# Nanobody substitutions against ribosomal protein uL29

The target is large ribosomal subunit protein uL29 from the Parcubacteria group.

Target sequence: MKIKMTEIRTKEKPELDRILKDTREELRQLKTKAGAQDLKNVRAIRKLRLVVARVNTHMSELKTKLS

Starting nanobody, numbered sequentially along the chain: QVQLVETGGGLVQPGGSLRLSCTASGFTFSRYGMNWVRQAPGKGLEWLSGISGAGALTFYADSVKGRFTISRDNAKNTLYLQMNSLQPDDTAVYFCAKPEYGAVLFIGDLGNLAYWGQGTQVTVSS

Modelled complex:
């Protein structure tokens, strides 16, 4: 499933925190399985790290609107 | 043992509404994305909707967007599908399904759905 920046920008902090919780949990699950499915796990980990980065970017954008 | 049990199906008139429930046990429910899938008579599996483990992200197939609403209550280990504006071509067996792993990324990936309920029949007829 693709999670686009346009979707993340519609979310507020409580939802962004839950997205981070889910994304980090999936990263933990994939790292536990890393030895058995190397290529699929690498692609999935990269996609999940991108979600984390996009959520953090949006949270930073919300903070800078106060200045 | 992973168990998924769907309830709430039945006979409803066109334009009617139903709410499906799926009770989960045997795993940490909040760690997994959950999916609704249906199979109409003589047809293949159609993915309908998915929801992330904590519930912040929801996804819908175009065929049900605006009519169906997925939700979950992690304290009760229960997944829901609210179905409004039902039409005869919504007639199908409805399944809830759990992936082998994943809280987000693999929602909607039918090949990753490892555990399925028995299904509940929904029939839309006048």
């Amino acid at each position: 499933m693709k999670i686009k920046m346009t979707e993340i920008r519609t979310k507020e902090k409580p939802e962004l925190d839950r997205i981070l919780k889910d994304t980090r949990e999936e990263l933990r699950q994939l790292k536990t399985k890393a030895g058995a499915q190397d290529l699929k796990n690498v692609r999935a980990i990269r996609k999940l790290r991108l979600v984390v980065a996009r959520v953090n970017t949006h949270m930073s954008e919300l903070k800078t609107k106060l200045s | 043992q992973v168990q998924l049990v769907e309830t709430g199906g039945g006979l409803v008139q066109p334009g009617g509404s139903l709410r499906l429930s799926c009770t989960a046990s045997g795993f940490t429910f909040s760690r997994y994305g959950m999916n609704w899938v249906r199979q109409a008579p003589g047809k293949g599996l159609e993915w309908l909707s998915g929801i992330s483990g904590a519930g912040a992200l929801t996804f819908y197939a175009d065929s049900v967007k605006g009519r169906f609403t997925i939700s979950r209550d992690n304290a009760k280990n229960t997944l829901y599908l609210q179905m409004n504006s039902l039409q005869p071509d919504d007639t199908a067996v409805y399944f809830c399904a759990k992936p082998e792993y994943g809280a987000v990324l693999f929602i909607g990936d039918l090949g990753n759905l490892a555990y399925w309920g028995q299904g509940t029949q929904v029939t839309v007829s006048s």

All structures and effects described here come from a predictive model rather than measurement, so real binding may differ.

## CDR2 and CDR3 around the target's Ile19 and Asp22

Step 1. What does p.Ser52Gly + p.Ala56Val + p.Ile107Leu do to the starting nanobody?

Prediction: The variant scores far below the start, which remains the incumbent, the best design so far. Originally, the binder's Ser52 hydrogen bonds to target Asp22, its Ala56 lies against target Arg18 and Ile19, and its Ile107 meets target Met1. The variant cannot be placed reliably on the target. Losing the serine hydroxyl or crowding position 56 could be responsible, but neither is tested alone.

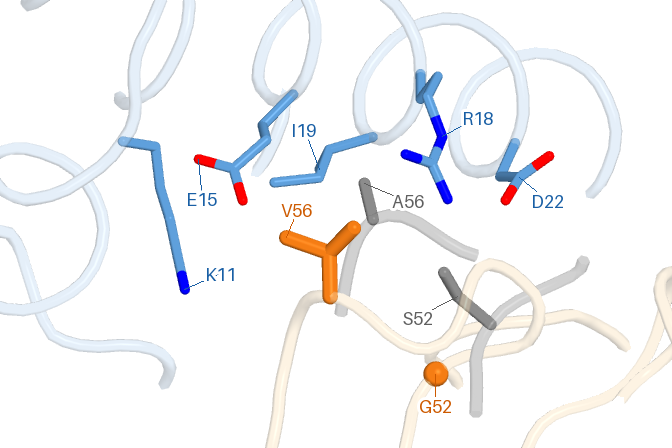
Substitutions p.Ser52Gly + p.Ala56Val near target Lys11, Arg18, Ile19 and Asp22, with old side chains gray, new ones orange and target residues blue. Throughout, dashed lines are the polar contacts of just the one model drawn; the discussion ignores those that don't recur across predictions.

Step 2. How does p.Val104Ile fare in CDR3?

Prediction: Predicted binding is improved, and this variant becomes the incumbent. Isoleucine keeps valine's contacts with target Ile3 and Asp22 and the backbone hydrogen bond to target Glu26, and now also rests against that glutamate. Nearby, binder Phe106 gains a backbone hydrogen bond to the same residue and a contact with target Ala44. The extra carbon probably fills spare room.

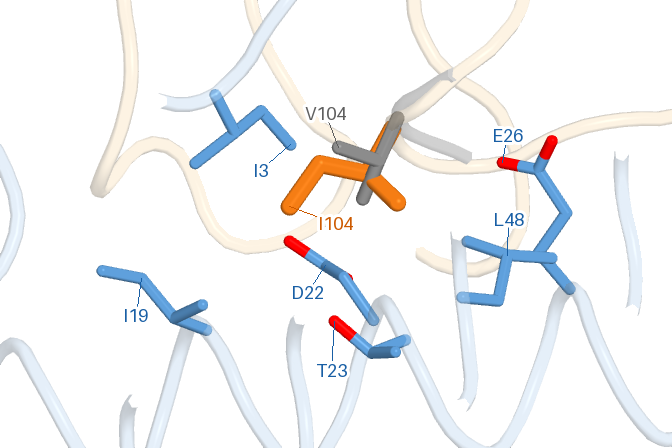
Substitution p.Val104Ile among target Ile3, Ile19, Asp22, Thr23 and Glu26.

Step 3. What follows from p.Leu57Thr in CDR2?

Prediction: The predicted effect is strongly negative, and the incumbent stays. Binder Leu57 nestles against target Ile3, Glu7 and Ile19, whereas the threonine variant has no dependable binding arrangement. A shorter, more polar side chain is probably a poor partner for the two isoleucines.

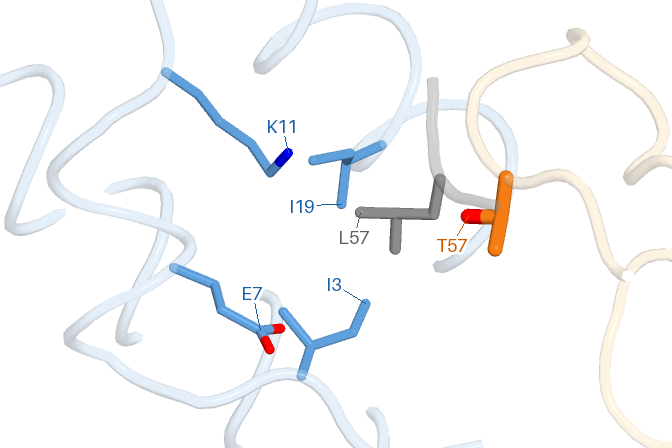
Substitution p.Leu57Thr beside target Ile3, Glu7, Lys11 and Ile19.

Step 4. What about p.Leu57Tyr + p.Ile104Val + p.Asp109Thr?

Prediction: This combination is predicted to bind far worse and is dropped. Binder Tyr57 only grazes the target's Ile3 and Ile19, where leucine fits closely. Binder Val104 keeps its backbone bond to target Glu26, but its packing shifts to target Met1, and binder Thr109 finds no lasting partner. The ring may fit badly, although undoing the earlier gain at position 104 could also contribute.

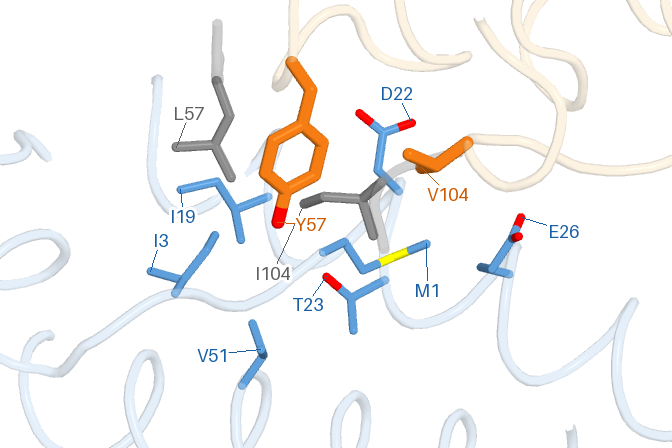
Substitutions p.Leu57Tyr + p.Ile104Val with target Met1, Ile3, Ile19, Asp22 and Glu26.

Step 5. How does p.Ala54Ser + p.Leu105Ile + p.Ile107Val compare?

Prediction: Predicted binding is essentially unchanged, so none of these is kept. Binder Ser54 adds hydrogen bonds to target Arg18 and Asp22, while binder Gly53 loses its bond to that aspartate. The binder's Ile105 preserves leucine's contacts, including target Ala44, Lys47 and Leu48, but its Val107 hardly reaches target Met1. Gains and losses may cancel.

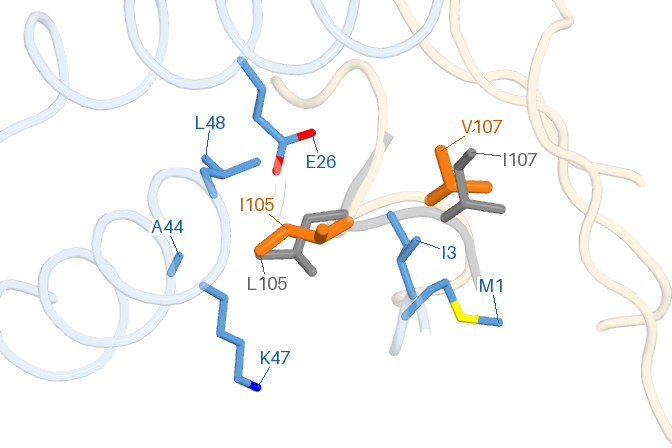
Substitutions p.Leu105Ile + p.Ile107Val near target Met1, Glu26, Ala44, Lys47 and Leu48.

## Along the target helix from Arg18 to Gln29

Step 6. Does p.Arg31Lys in CDR1 make a difference?

Prediction: It scores about level with the incumbent, which stays. Both side chains lie against target Glu25, and the backbone hydrogen bond to target Gln29 persists. Lysine also keeps a positive charge near target Arg28, so the local electrostatics are probably much the same.

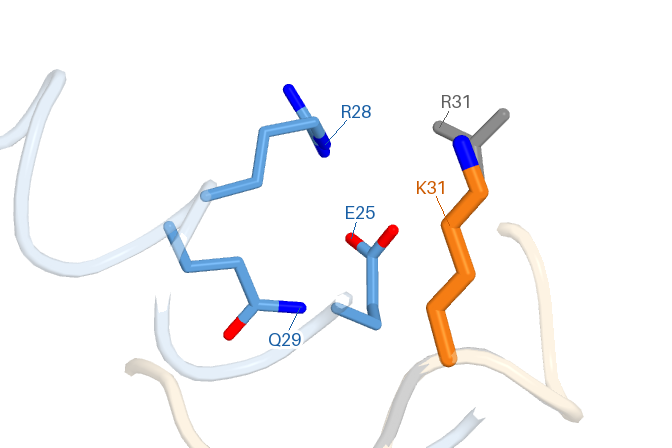
Substitution p.Arg31Lys facing target Glu25, Arg28 and Gln29.

Step 7. What is the effect of p.Ala103Asn?

Prediction: The computed effect is roughly neutral, and alanine is retained. Asparagine adds hydrogen bonds to the side chain and backbone of target Asp22 and leans on target Glu26. Other contacts shift, with binder Leu57 losing target Glu7, for example. New hydrogen bonds need not bring a net gain, perhaps because polar groups must give up water to form them.

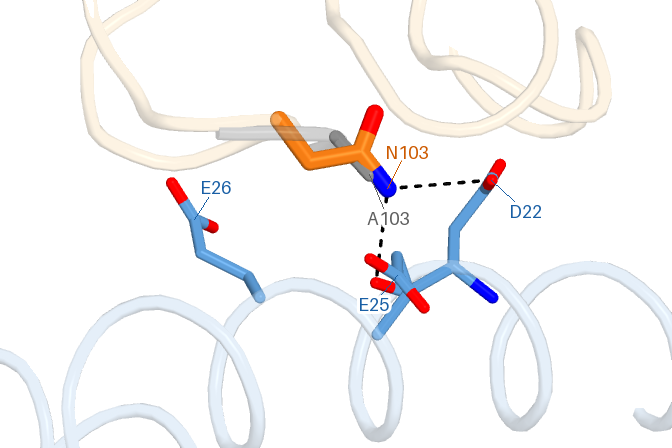
Substitution p.Ala103Asn next to target Asp22, Glu25 and Glu26.

Step 8. What happens with p.Gly55His?

Prediction: The substitution is computed to be highly unfavorable and is discarded. Binder Gly55 only brushes target Asp22, and the histidine variant yields no trustworthy complex, so lost contacts at this position explain little. Glycine may permit a backbone turn that histidine resists, or there may be no room for a ring.

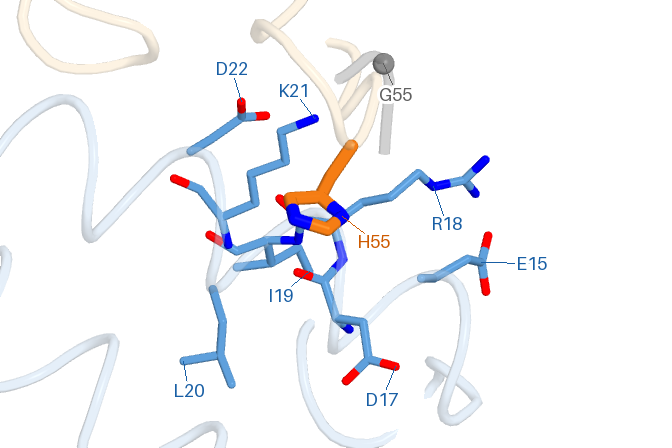
Substitution p.Gly55His laid onto the incumbent's pose, alongside target Arg18, Ile19, Lys21 and Asp22.

## Around the target's Met1, Leu30 and Lys40

Step 9. Where does p.Phe59Leu leave the design?

Prediction: Predicted binding is reduced, so phenylalanine stays. Either residue contacts target Met1, but the surroundings rearrange. Despite some new contacts, binder Trp47 loses target Met1, binder Ala56 loses target Ile19, and binder Phe106 loses its backbone bond to target Glu26. The phenyl ring may help hold the wider interface in position.

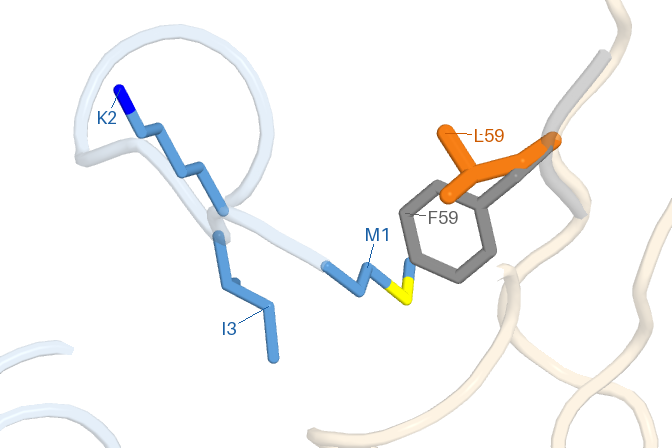
Substitution p.Phe59Leu beside target Met1, Lys2 and Ile3.

Step 10. How does the design respond to p.Asp109Glu?

Prediction: Predicted binding is about the same, and the incumbent stands. Binder Asp109 makes only glancing contact with target Lys40. Glutamate carries the same charge on a longer arm but forms no consistent contact, suggesting that this position is peripheral.

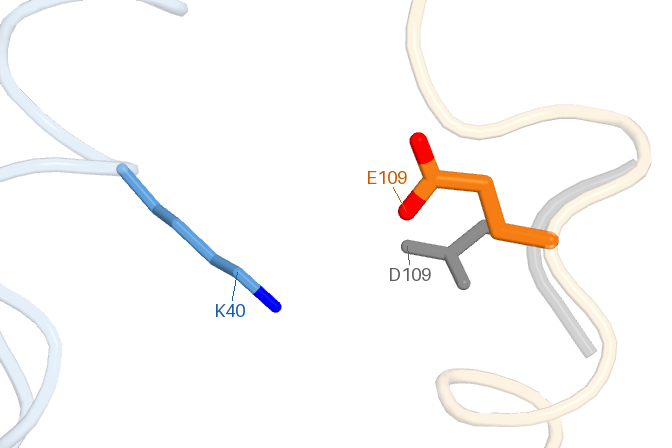
Substitution p.Asp109Glu with target Lys40.

Step 11. What comes of p.Ala54Ser + p.Phe59Tyr + p.Phe106Tyr?

Prediction: The predicted effect is negative, and the set is not carried forward. Binder Ser54 again hydrogen bonds to target Arg18 and Asp22, and binder Tyr59 still meets target Met1. At position 106, phenylalanine's backbone bond to target Glu26 and its packing against target Glu26, Leu30 and Ala44 give way to faint contacts. Tyrosine there is a plausible culprit, though its effect is not isolated.

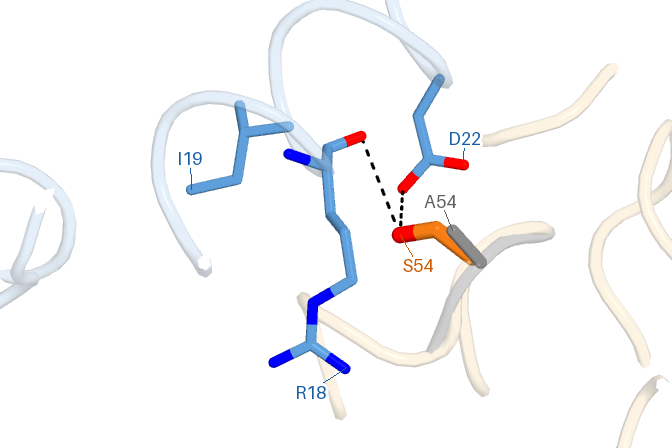
Substitution p.Ala54Ser near target Arg18, Ile19 and Asp22.

Step 12. What does p.Phe106Met do on its own?

Prediction: The variant is predicted to bind better and becomes the incumbent, carrying p.Val104Ile with it. Methionine retains the packing and backbone bond with target Glu26 but gives up target Leu30 and Ala44. Binder Leu105 meanwhile trades target Ala44 for Ile3. A flexible side chain may let the loop settle more comfortably, though the contacts alone do not explain the gain.

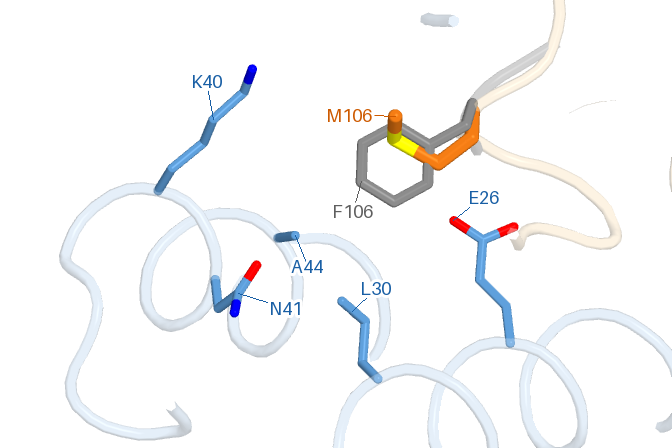
Substitution p.Phe106Met among target Glu26, Leu30, Lys40, Asn41 and Ala44.

## The target's Gln29 and the helix leading to it

Step 13. How does p.Gly102His fare?

Prediction: It scores far below the incumbent, so glycine remains. Binder Gly102 makes a backbone hydrogen bond to target Gln29, and with histidine the model finds no convincing placement for the nanobody. The loop probably passes too close to the helix here to accommodate a bulky side chain.

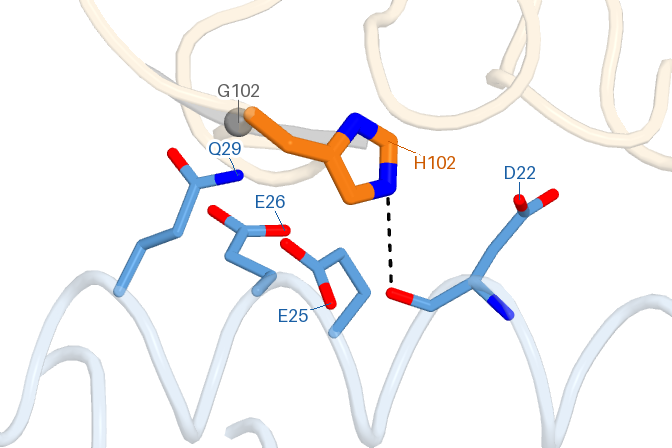
Substitution p.Gly102His with target Asp22, Glu25, Glu26 and Gln29.

Step 14. What is the result of p.Arg31Asn?

Prediction: The predicted effect is close to neutral, and arginine is kept. Asparagine preserves the contact with target Glu25 and the backbone bond to target Gln29 while removing the positive charge near target Arg28. Any relief from repulsion may be offset by weaker attraction to the glutamate.

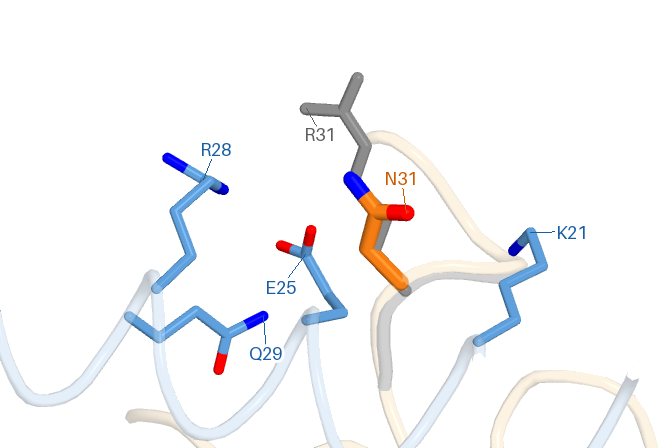
Substitution p.Arg31Asn near target Lys21, Glu25, Arg28 and Gln29.

Step 15. How does p.Arg31Lys behave now that the binder has Met106?

Prediction: Predicted binding is again essentially unchanged, and the incumbent holds. Lysine reproduces arginine's contacts with target Glu25 and Gln29 and its proximity to target Arg28. This position may be tolerant because its hydrogen bond comes from the backbone.

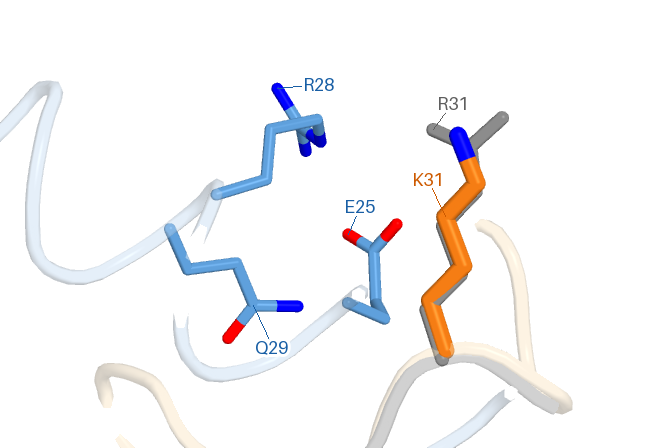
Substitution p.Arg31Lys alongside target Glu25, Arg28 and Gln29.

Step 16. What happens with p.Tyr32Phe + p.Ala54Leu + p.Met106Asn?

Prediction: The combination scores above the incumbent and replaces it. Binder Phe32 sits against target Gln29, which tyrosine only skims. Binder Leu54 extends alanine's packing from target Arg18 to Lys21 and Asp22, plausibly using the carbon-rich stems of these charged residues. Binder Asn106 keeps only the backbone bond to target Glu26. Elsewhere, the binder's Tyr101 and Ile104 gain target Glu26 and Thr23, respectively, while its Trp47 and Ile107 lose target Met1. Broader packing along the helix may explain the gain, but no single substitution can be credited.

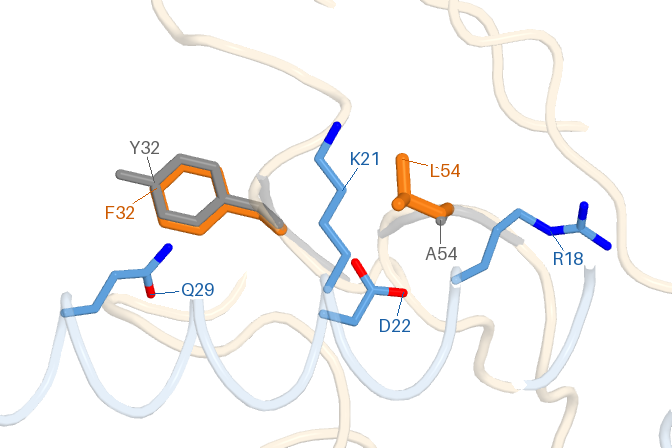
Substitutions p.Tyr32Phe + p.Ala54Leu with target Arg18, Lys21, Asp22 and Gln29.

## The whole interface

The best design overall comes from step 16. Relative to the start it carries p.Tyr32Phe + p.Ala54Leu + p.Val104Ile + p.Phe106Asn, and it is predicted to bind far better, with a confidently modelled interface.

Final sequence: QVQLVETGGGLVQPGGSLRLSCTASGFTFSRFGMNWVRQAPGKGLEWLSGISGLGALTFYADSVKGRFTISRDNAKNTLYLQMNSLQPDDTAVYFCAKPEYGAILNIGDLGNLAYWGQGTQVTVSS

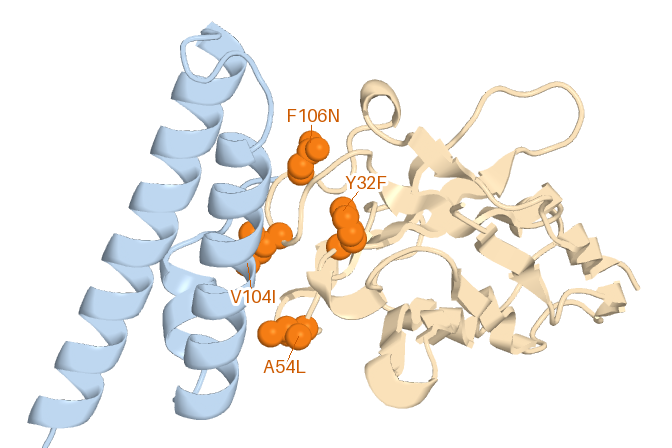
The final complex, with the target pale blue, the binder pale orange and side chains that differ from the start as orange spheres.

The predictions favor a binder that meets the target's acidic helix face with hydrogen bonds, mostly from its backbone. Binder positions 52 to 54 engage target Asp22, positions 103 to 106 engage target Glu26, and positions 31 and 102 engage target Gln29. Binder Glu100 adds a salt bridge to target Lys33, and binder Tyr101 covers target Leu30.

Around this polar network, the predictions favor well-fitted hydrophobic side chains. The binder's Leu57 and Ile104 cover target Ile3 and Ile19, its Phe59 lies against target Met1, and its Leu105 reaches target Leu48 and Val51. Binder position 106 needs no aromatic ring: methionine scores above phenylalanine, and asparagine is favorable in company with Phe32 and Leu54.

Adding polar side chains at binder positions 54 and 103 brings no predicted gain in the variants tried, nor do the single substitutions at 31 and 109. The predictions argue against histidine in place of binder Gly55 or Gly102, threonine at 57 and leucine at 59. Tyrosine at 57 or 106, glycine at 52 and valine at 56 also call for caution, though they appear only in combinations.